# Reading a minibinder interface on a Cytophagales acetyltransferase, change by change

The target is an acetyltransferase from Cytophagales, possibly one domain of a longer protein. The binder is a 64-residue minibinder.

Target sequence: MPITSIAYAELPAATQSTLGQLTHAEFGHVPIVQQYQWATPDWSMLLHDDQGQLMAFYNLVLRTVTFDGHPVQLAGLNNVITPPALRGHGYAKQLLLATEPQWWEPLGAQHGLLVCADHMMPYYRKLGWYPVEAALYFSQPDGQHHRFESNVMLRSPSALQVHPAEIDLGGLPW

Starting binder sequence: MKEISIEEAFDKFSMRFEVIRAQYRRRGPEQGEAMMDFFFEYLRERYGFSDAELQEIFDRMMNR

All of this is computed: the structures are models, and every effect on binding is a prediction, not a laboratory measurement.

## The site

Acetyltransferases move an acetyl group from acetyl-CoA onto a substrate. The modelled site combines target strand residues (D42, W43, L62, T64, Q73), helix residues (A9, E10, Q102, E105, P106, L107) and loops around T40 to P41 and G108 to Q110. It offers greasy surface at W43, L62, P106 and L107, and negative charge at D42, E10 and E105.

The starting binder covers it mostly with helices 2 and 3. Binder M15 rests against the target's W43, Q102, P106 and L107, while binder V19 covers W43 and L62. Binder R27 forms a salt bridge with D42, and binder E18 sits uncomfortably near E10, which has the same charge. Each variant below is one or two changes to the best design so far, which I'll call the reference.

## Helix 2 opposite D42, and the C-terminal end

The first variant is Q23N, in the middle of helix 2. In the starting design, Q23 hydrogen-bonds to the target's D42 and to the backbone of L62. Binding-wise, the Q23N variant is predicted to be improved, so it becomes the reference. N23 itself only grazes D42, but the whole pose shifts. Binder K12 now packs against E105, F13 moves from E105 to G108, M15 gains a backbone-to-backbone hydrogen bond with P106, and E18 is no longer close to E10. The benefit probably comes from this resettling, which the shorter side chain may permit, rather than from contacts made by N23.

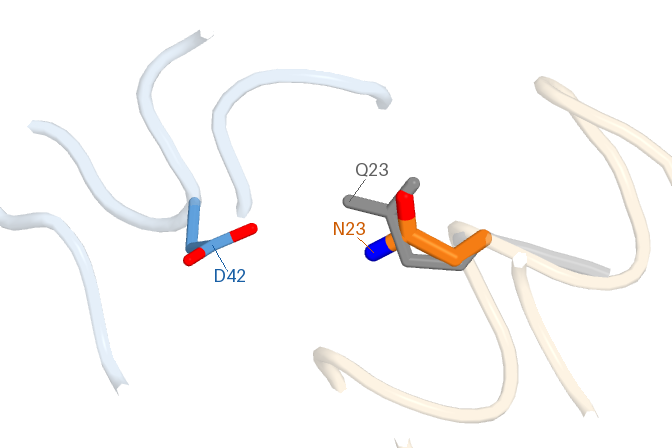
Close-up of Q23N with the old binder laid onto the new pose: old side chain gray, new one orange, target residue D42 blue. Each close-up shows one of several predicted models, with close polar atoms joined by dashes; some don't hold up in repeat predictions, and the text doesn't count them.

Next is R64Q, at the binder's last residue, where R64 has no steady contact with the target. For this binder, R64Q is predicted to hinder binding, so the reference stays put. Q64 has no steady contact either. Elsewhere, binder V19 gains packing on L62, but M35 loses D42, F39 loses Q73, and the backbone of F38 loses its hydrogen bond to T64. Those losses fit the direction of the result, though nothing at position 64 explains them.

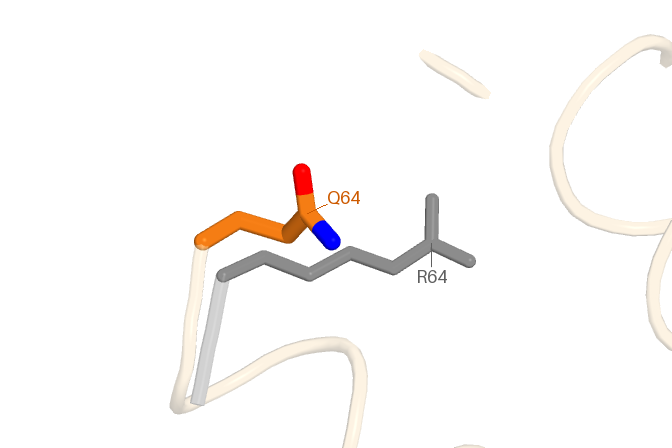
Close-up of R64Q, where no target residue is close enough to be drawn.

## Around W43 and Q73

M15F + N23Q changes two helix 2 positions, with N23Q restoring the starting residue. M15 packs on the target's W43, Q102, P106 and L107 and shares the backbone bond with P106; N23 just brushes D42. Per the model, M15F + N23Q probably lowers affinity for the target, and by a lot. The variant has no reliably predicted pose, so its new contacts can't be read. A stiff aromatic ring may suit this spot less well than flexible methionine, but the pairing leaves the blame unassigned.

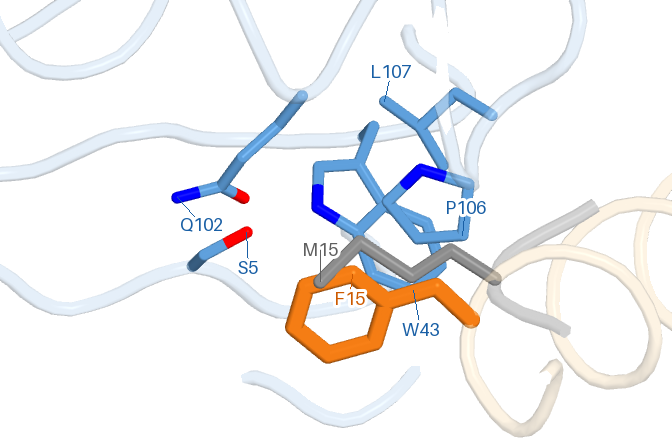
Close-up of M15F, with target residues S5, W43, Q102, P106 and L107.

F39W is in helix 3, where F39 packs on the target's Q73. The effect of F39W on binding is predicted to be favorable, and W39 is carried forward. W39 keeps Q73 and adds G108, while binder V19 picks up L62. In exchange, the backbone of F38 gives up its hydrogen bond to T64, and Y42 loses its packing on Q110. The likely reason is size: tryptophan's larger aromatic surface covers more of the target here.

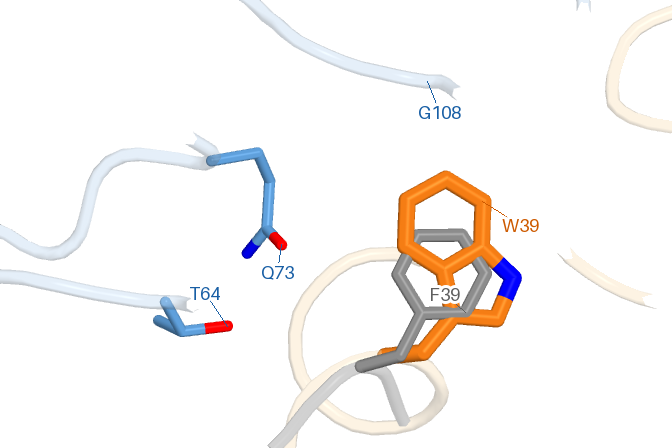
Close-up of F39W, with target residues T64, Q73 and G108.

## The acidic corner at E10

R26E + Y42T comes next. In the reference, binder R26 packs on the target's A9 and forms a salt bridge with E10, while Y42 packs on Q73. Binding-wise, the R26E + Y42T variant is predicted to be severely impaired. Again there is no trustworthy pose, so the contacts of E26 and T42 are unknown. Placing a negative charge where R26 met the negative E10 should cause repulsion, although Y42T may share responsibility.

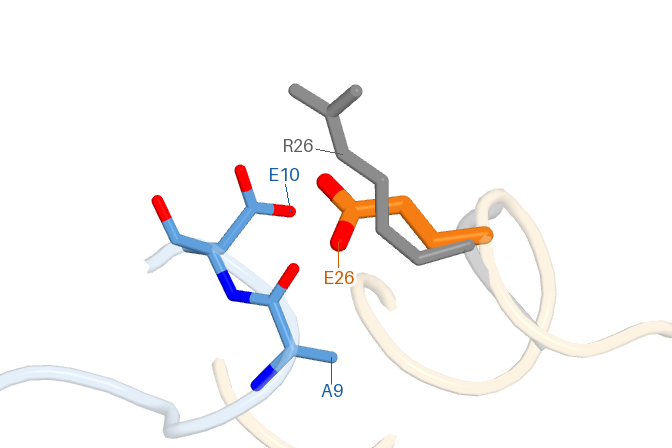
Close-up of R26E laid onto the earlier design's pose, with target residues A9 and E10.

V19Y + R26Y replaces V19, which packs on the target's W43 and L62, along with R26 and its salt bridge to E10. For this binder, V19Y + R26Y is predicted to hinder binding strongly. The pose is different: Y19 packs on L62, R63, Q73 and G108 and hydrogen-bonds to the backbone of G108 and A109, while Y26 packs on P71. Y19 is well occupied, then, but the contacts to W43 and E10 are gone. Losing the charge pairing at E10 is a plausible cost, though the two changes can't be separated.

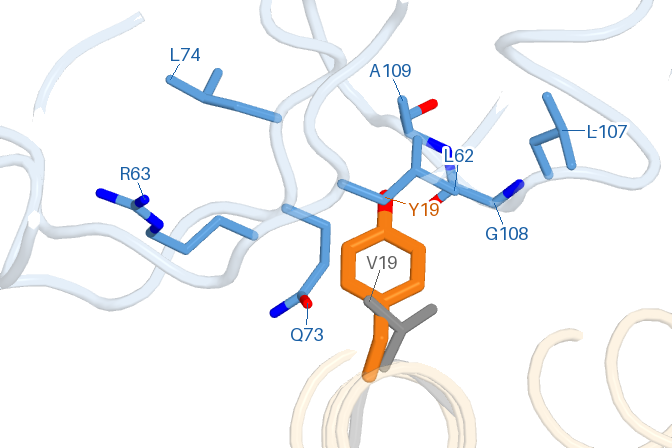
Close-up of V19Y with the old binder laid onto the new pose, with target residues L62, R63, Q73, L74, L107, G108 and A109.

R26L + Y42T again starts from R26 on the target's A9 and E10, and Y42 on Q73. Per the model, R26L + Y42T probably lowers affinity for the target by a wide margin. L26 still packs on A9 and E10, and T42 still packs on Q73, even adding a hydrogen bond to it. What disappears is the salt bridge, since leucine has no charge, and binder E18 is once more near E10 with the same charge. That fits the drop, with Y42T still a possible contributor.

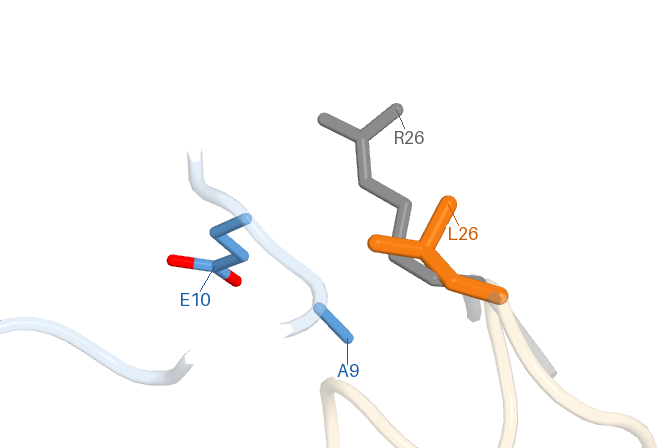
Close-up of R26L, with target residues A9 and E10.

## D42, T40 and the edge near W43

M35L is a helix 3 change; in the reference, M35 packs on the target's D42. The effect of M35L on binding is predicted to be detrimental, so M35 stays. L35 makes only marginal contact with D42 and L62. Leucine is shorter than methionine, which may be why it loses its hold on D42.

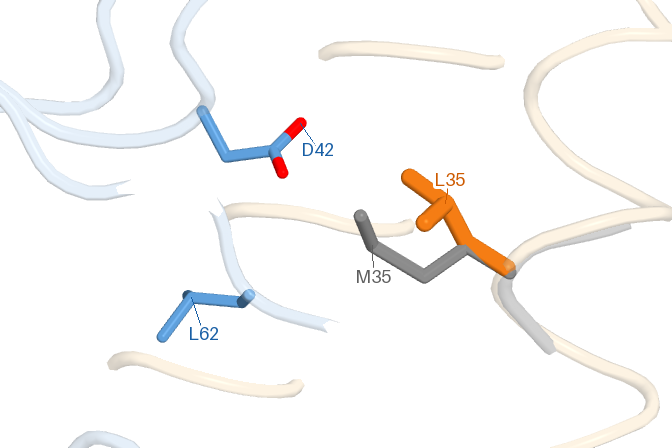
Close-up of M35L, with target residues D42 and L62.

R27Y replaces a busy helix 2 residue: R27 packs on the target's T40, hydrogen-bonds to the backbone of P41 and forms a salt bridge with D42. Binding-wise, the R27Y variant is predicted to be heavily impaired. The model can't place it with confidence, so Y27's contacts remain unknown. Tyrosine lacks the positive charge that answered D42, and this time no second change clouds the picture.

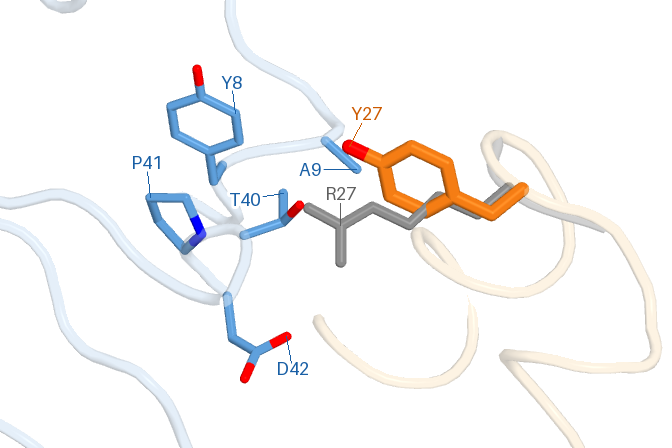
Close-up of R27Y laid onto the earlier design's pose, with target residues Y8, A9, T40, P41 and D42.

E18R reverses the charge of a helix 2 residue that packs on the target's W43. For this binder, E18R is predicted to hinder binding, and E18 is kept. R18 does what simple charge logic suggests: it holds W43 and forms a salt bridge with E10. But binder R26 loses its own packing and salt bridge with E10. The new arginine seems to take over a partner that was already satisfied, so little is gained.

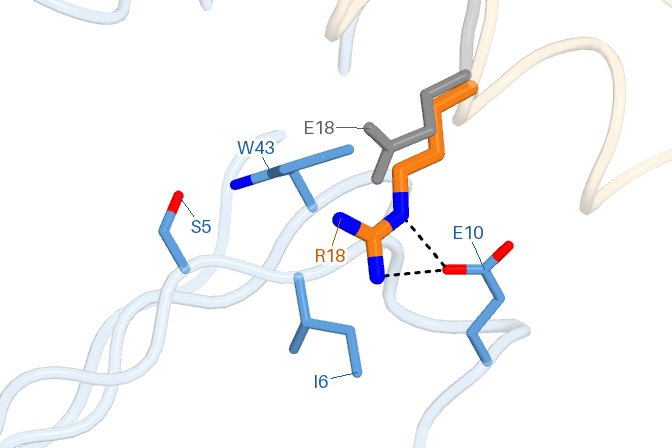
Close-up of E18R, with target residues S5, I6, E10 and W43.

## Helix 3 facing T64, and the residues beyond

A34Q + F38A changes two helix 3 positions. A34 has no steady contact with the target, and F38 packs on T64. Per the model, A34Q + F38A probably boosts affinity for the target, and both changes join the reference. Q34 also lacks a steady contact, A38 only skims T64 and Q73, and binder R16 loses a hydrogen bond to Q73. The contacts don't explain this gain, and nothing shows which change matters.

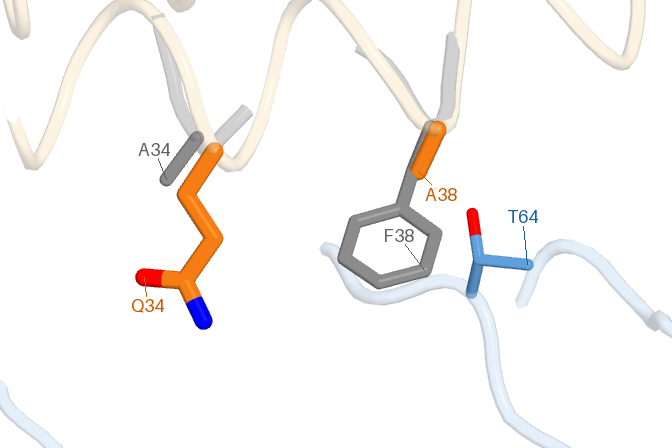
Close-up of F38A and A34Q, with target residue T64.

R46K + F49L falls late in helix 3 and in the loop after it, where neither R46 nor F49 steadily touches the target. The effect of R46K + F49L on binding is predicted to be detrimental, so neither is kept. K46 and L49 make no steady contact either, while binder R16 gains packing on L62 and a hydrogen bond to Q73. The contacts point the other way from the result, and its cause remains open.

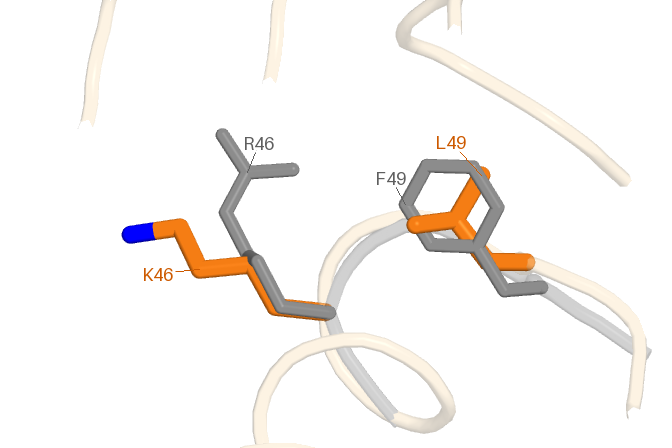
Close-up of R46K and F49L, where no target residue is close enough to be drawn.

## Position 27, alone and with position 18

R27K keeps the positive charge at the position that contacts the target's T40, P41 backbone and D42. Binding-wise, the R27K variant is predicted to be impaired. K27 barely reaches T40, and the salt bridge to D42 and the bond to P41 are missing. Binder N23 now hydrogen-bonds to D42 and R16 to Q73, but A22 and R26 lose packing on E10. Arginine can form more hydrogen bonds than lysine, which probably helps it serve several partners here.

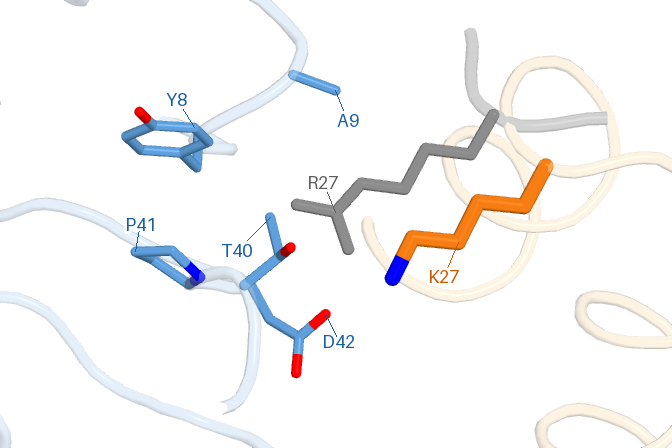
Close-up of R27K, with target residues Y8, A9, T40, P41 and D42.

E18R + R27K combines two changes already seen singly, at E18 on the target's W43 and R27 on T40, P41 and D42. For this binder, E18R + R27K is predicted to hinder binding greatly, more than either change does alone. Both new residues form salt bridges, R18 with E10 and K27 with D42. Yet the pose shifts: binder K12 loses E105, M15 loses its backbone bond with P106, and F13 moves from G108 back to E105. Matching charges apparently can't make up for the disturbed fit.

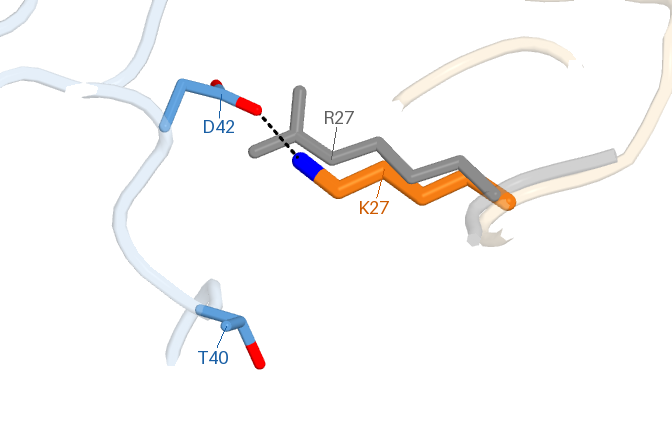
Close-up of R27K in the paired variant, with the old binder laid onto the new pose and target residues T40 and D42.

## P106, L107 and Q73

R16H is in helix 2. R16 shares a backbone-to-backbone hydrogen bond with the target's P106, and its side chain packs on L107 and hydrogen-bonds to that residue's backbone. Per the model, R16H probably lowers affinity for the target, with a large effect. H16 has only glancing contact with L62, Q73, P106 and L107. Binder A22 and R26 also lose packing on E10, and W39 loses G108. Histidine is shorter than arginine, which may explain the weaker grip.

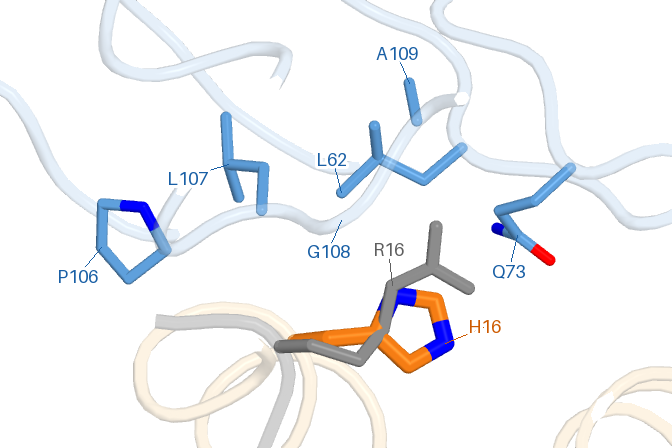
Close-up of R16H, with target residues L62, Q73, P106, L107, G108 and A109.

Y42F removes only a hydroxyl from a helix 3 residue that packs on the target's Q73. The effect of Y42F on binding is predicted to be neutral, so the reference keeps Y42. F42 packs on Q73 just as before. The aromatic ring seems to do the work, and the hydroxyl appears dispensable.

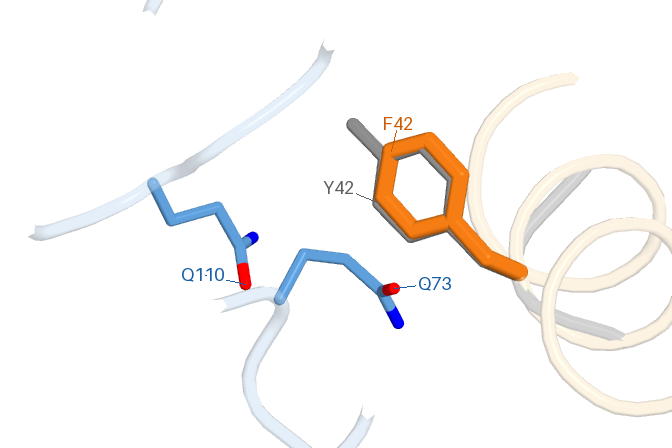
Close-up of Y42F, with target residues Q73 and Q110.

M15Y + M35F puts aromatics at two methionine positions: M15 on the target's W43, Q102, P106 and L107, and M35 on D42. Binding-wise, the M15Y + M35F variant is predicted to be profoundly impaired. Y15 and F35 nevertheless keep all of those contacts, including the backbone bond with P106, and binder R16 gains L62. The contacts don't explain the fall. Poorly accommodated bulk is one possibility, at either position.

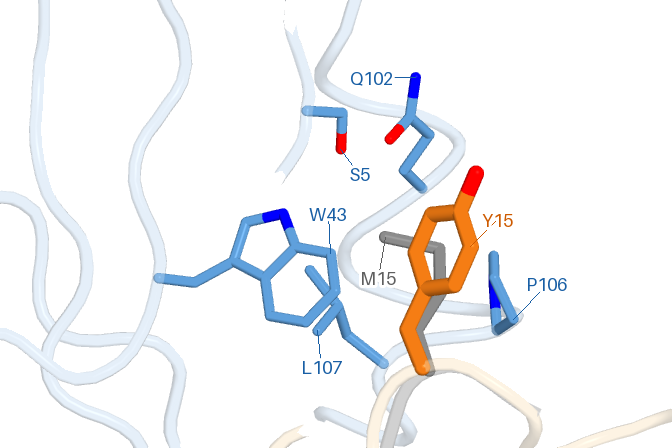
Close-up of M15Y, with target residues S5, W43, Q102, P106 and L107.

## The final design

The overall best is the reference after A34Q + F38A. It carries Q23N, F39W, A34Q and F38A, and is predicted to bind far better than the starting design.

Final binder sequence: MKEISIEEAFDKFSMRFEVIRANYRRRGPEQGEQMMDAWFEYLRERYGFSDAELQEIFDRMMNR

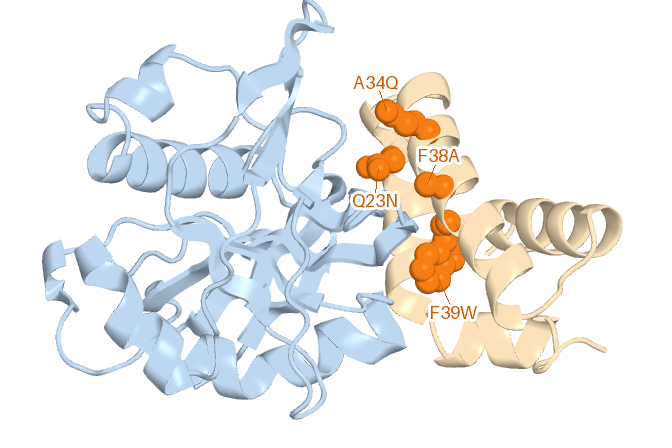
The whole final complex, with the target pale blue, the binder pale orange, and the side chains that differ from the start shown as orange spheres.

## What this target wants from a binder

The predictions favor arginine at binder positions 26 and 27, facing the target's E10 and D42. At 27 the evidence is direct: tyrosine and lysine each do worse alone, so positive charge by itself is not enough. At 26 every replacement does badly, but always alongside another change. Arginine is also favored at 16, beside P106 and L107.

Against the greasy surface of W43, P106 and L107, the predictions favor flexible methionine at 15. Both aromatic replacements fare badly, though neither was tried alone. Methionine also beats leucine at 35. Valine at 19 suits W43 and L62, and its only replacement came paired with the loss of R26.

Near Q73, aromatic side chains look best: tryptophan at 39, reaching G108 as well, and either tyrosine or phenylalanine at 42. A short asparagine at 23 is favored over glutamine in the starting design. Glutamine at 34 with alanine at 38 helps as a pair, for reasons the contacts leave open.

What to avoid is negative charge facing E10, or a second arginine competing for it from position 18. Also be wary of judging a design by its contacts alone: several variants gain or keep good ones and are still predicted to bind worse. Even residues away from the target, such as R64, are not automatically free to change.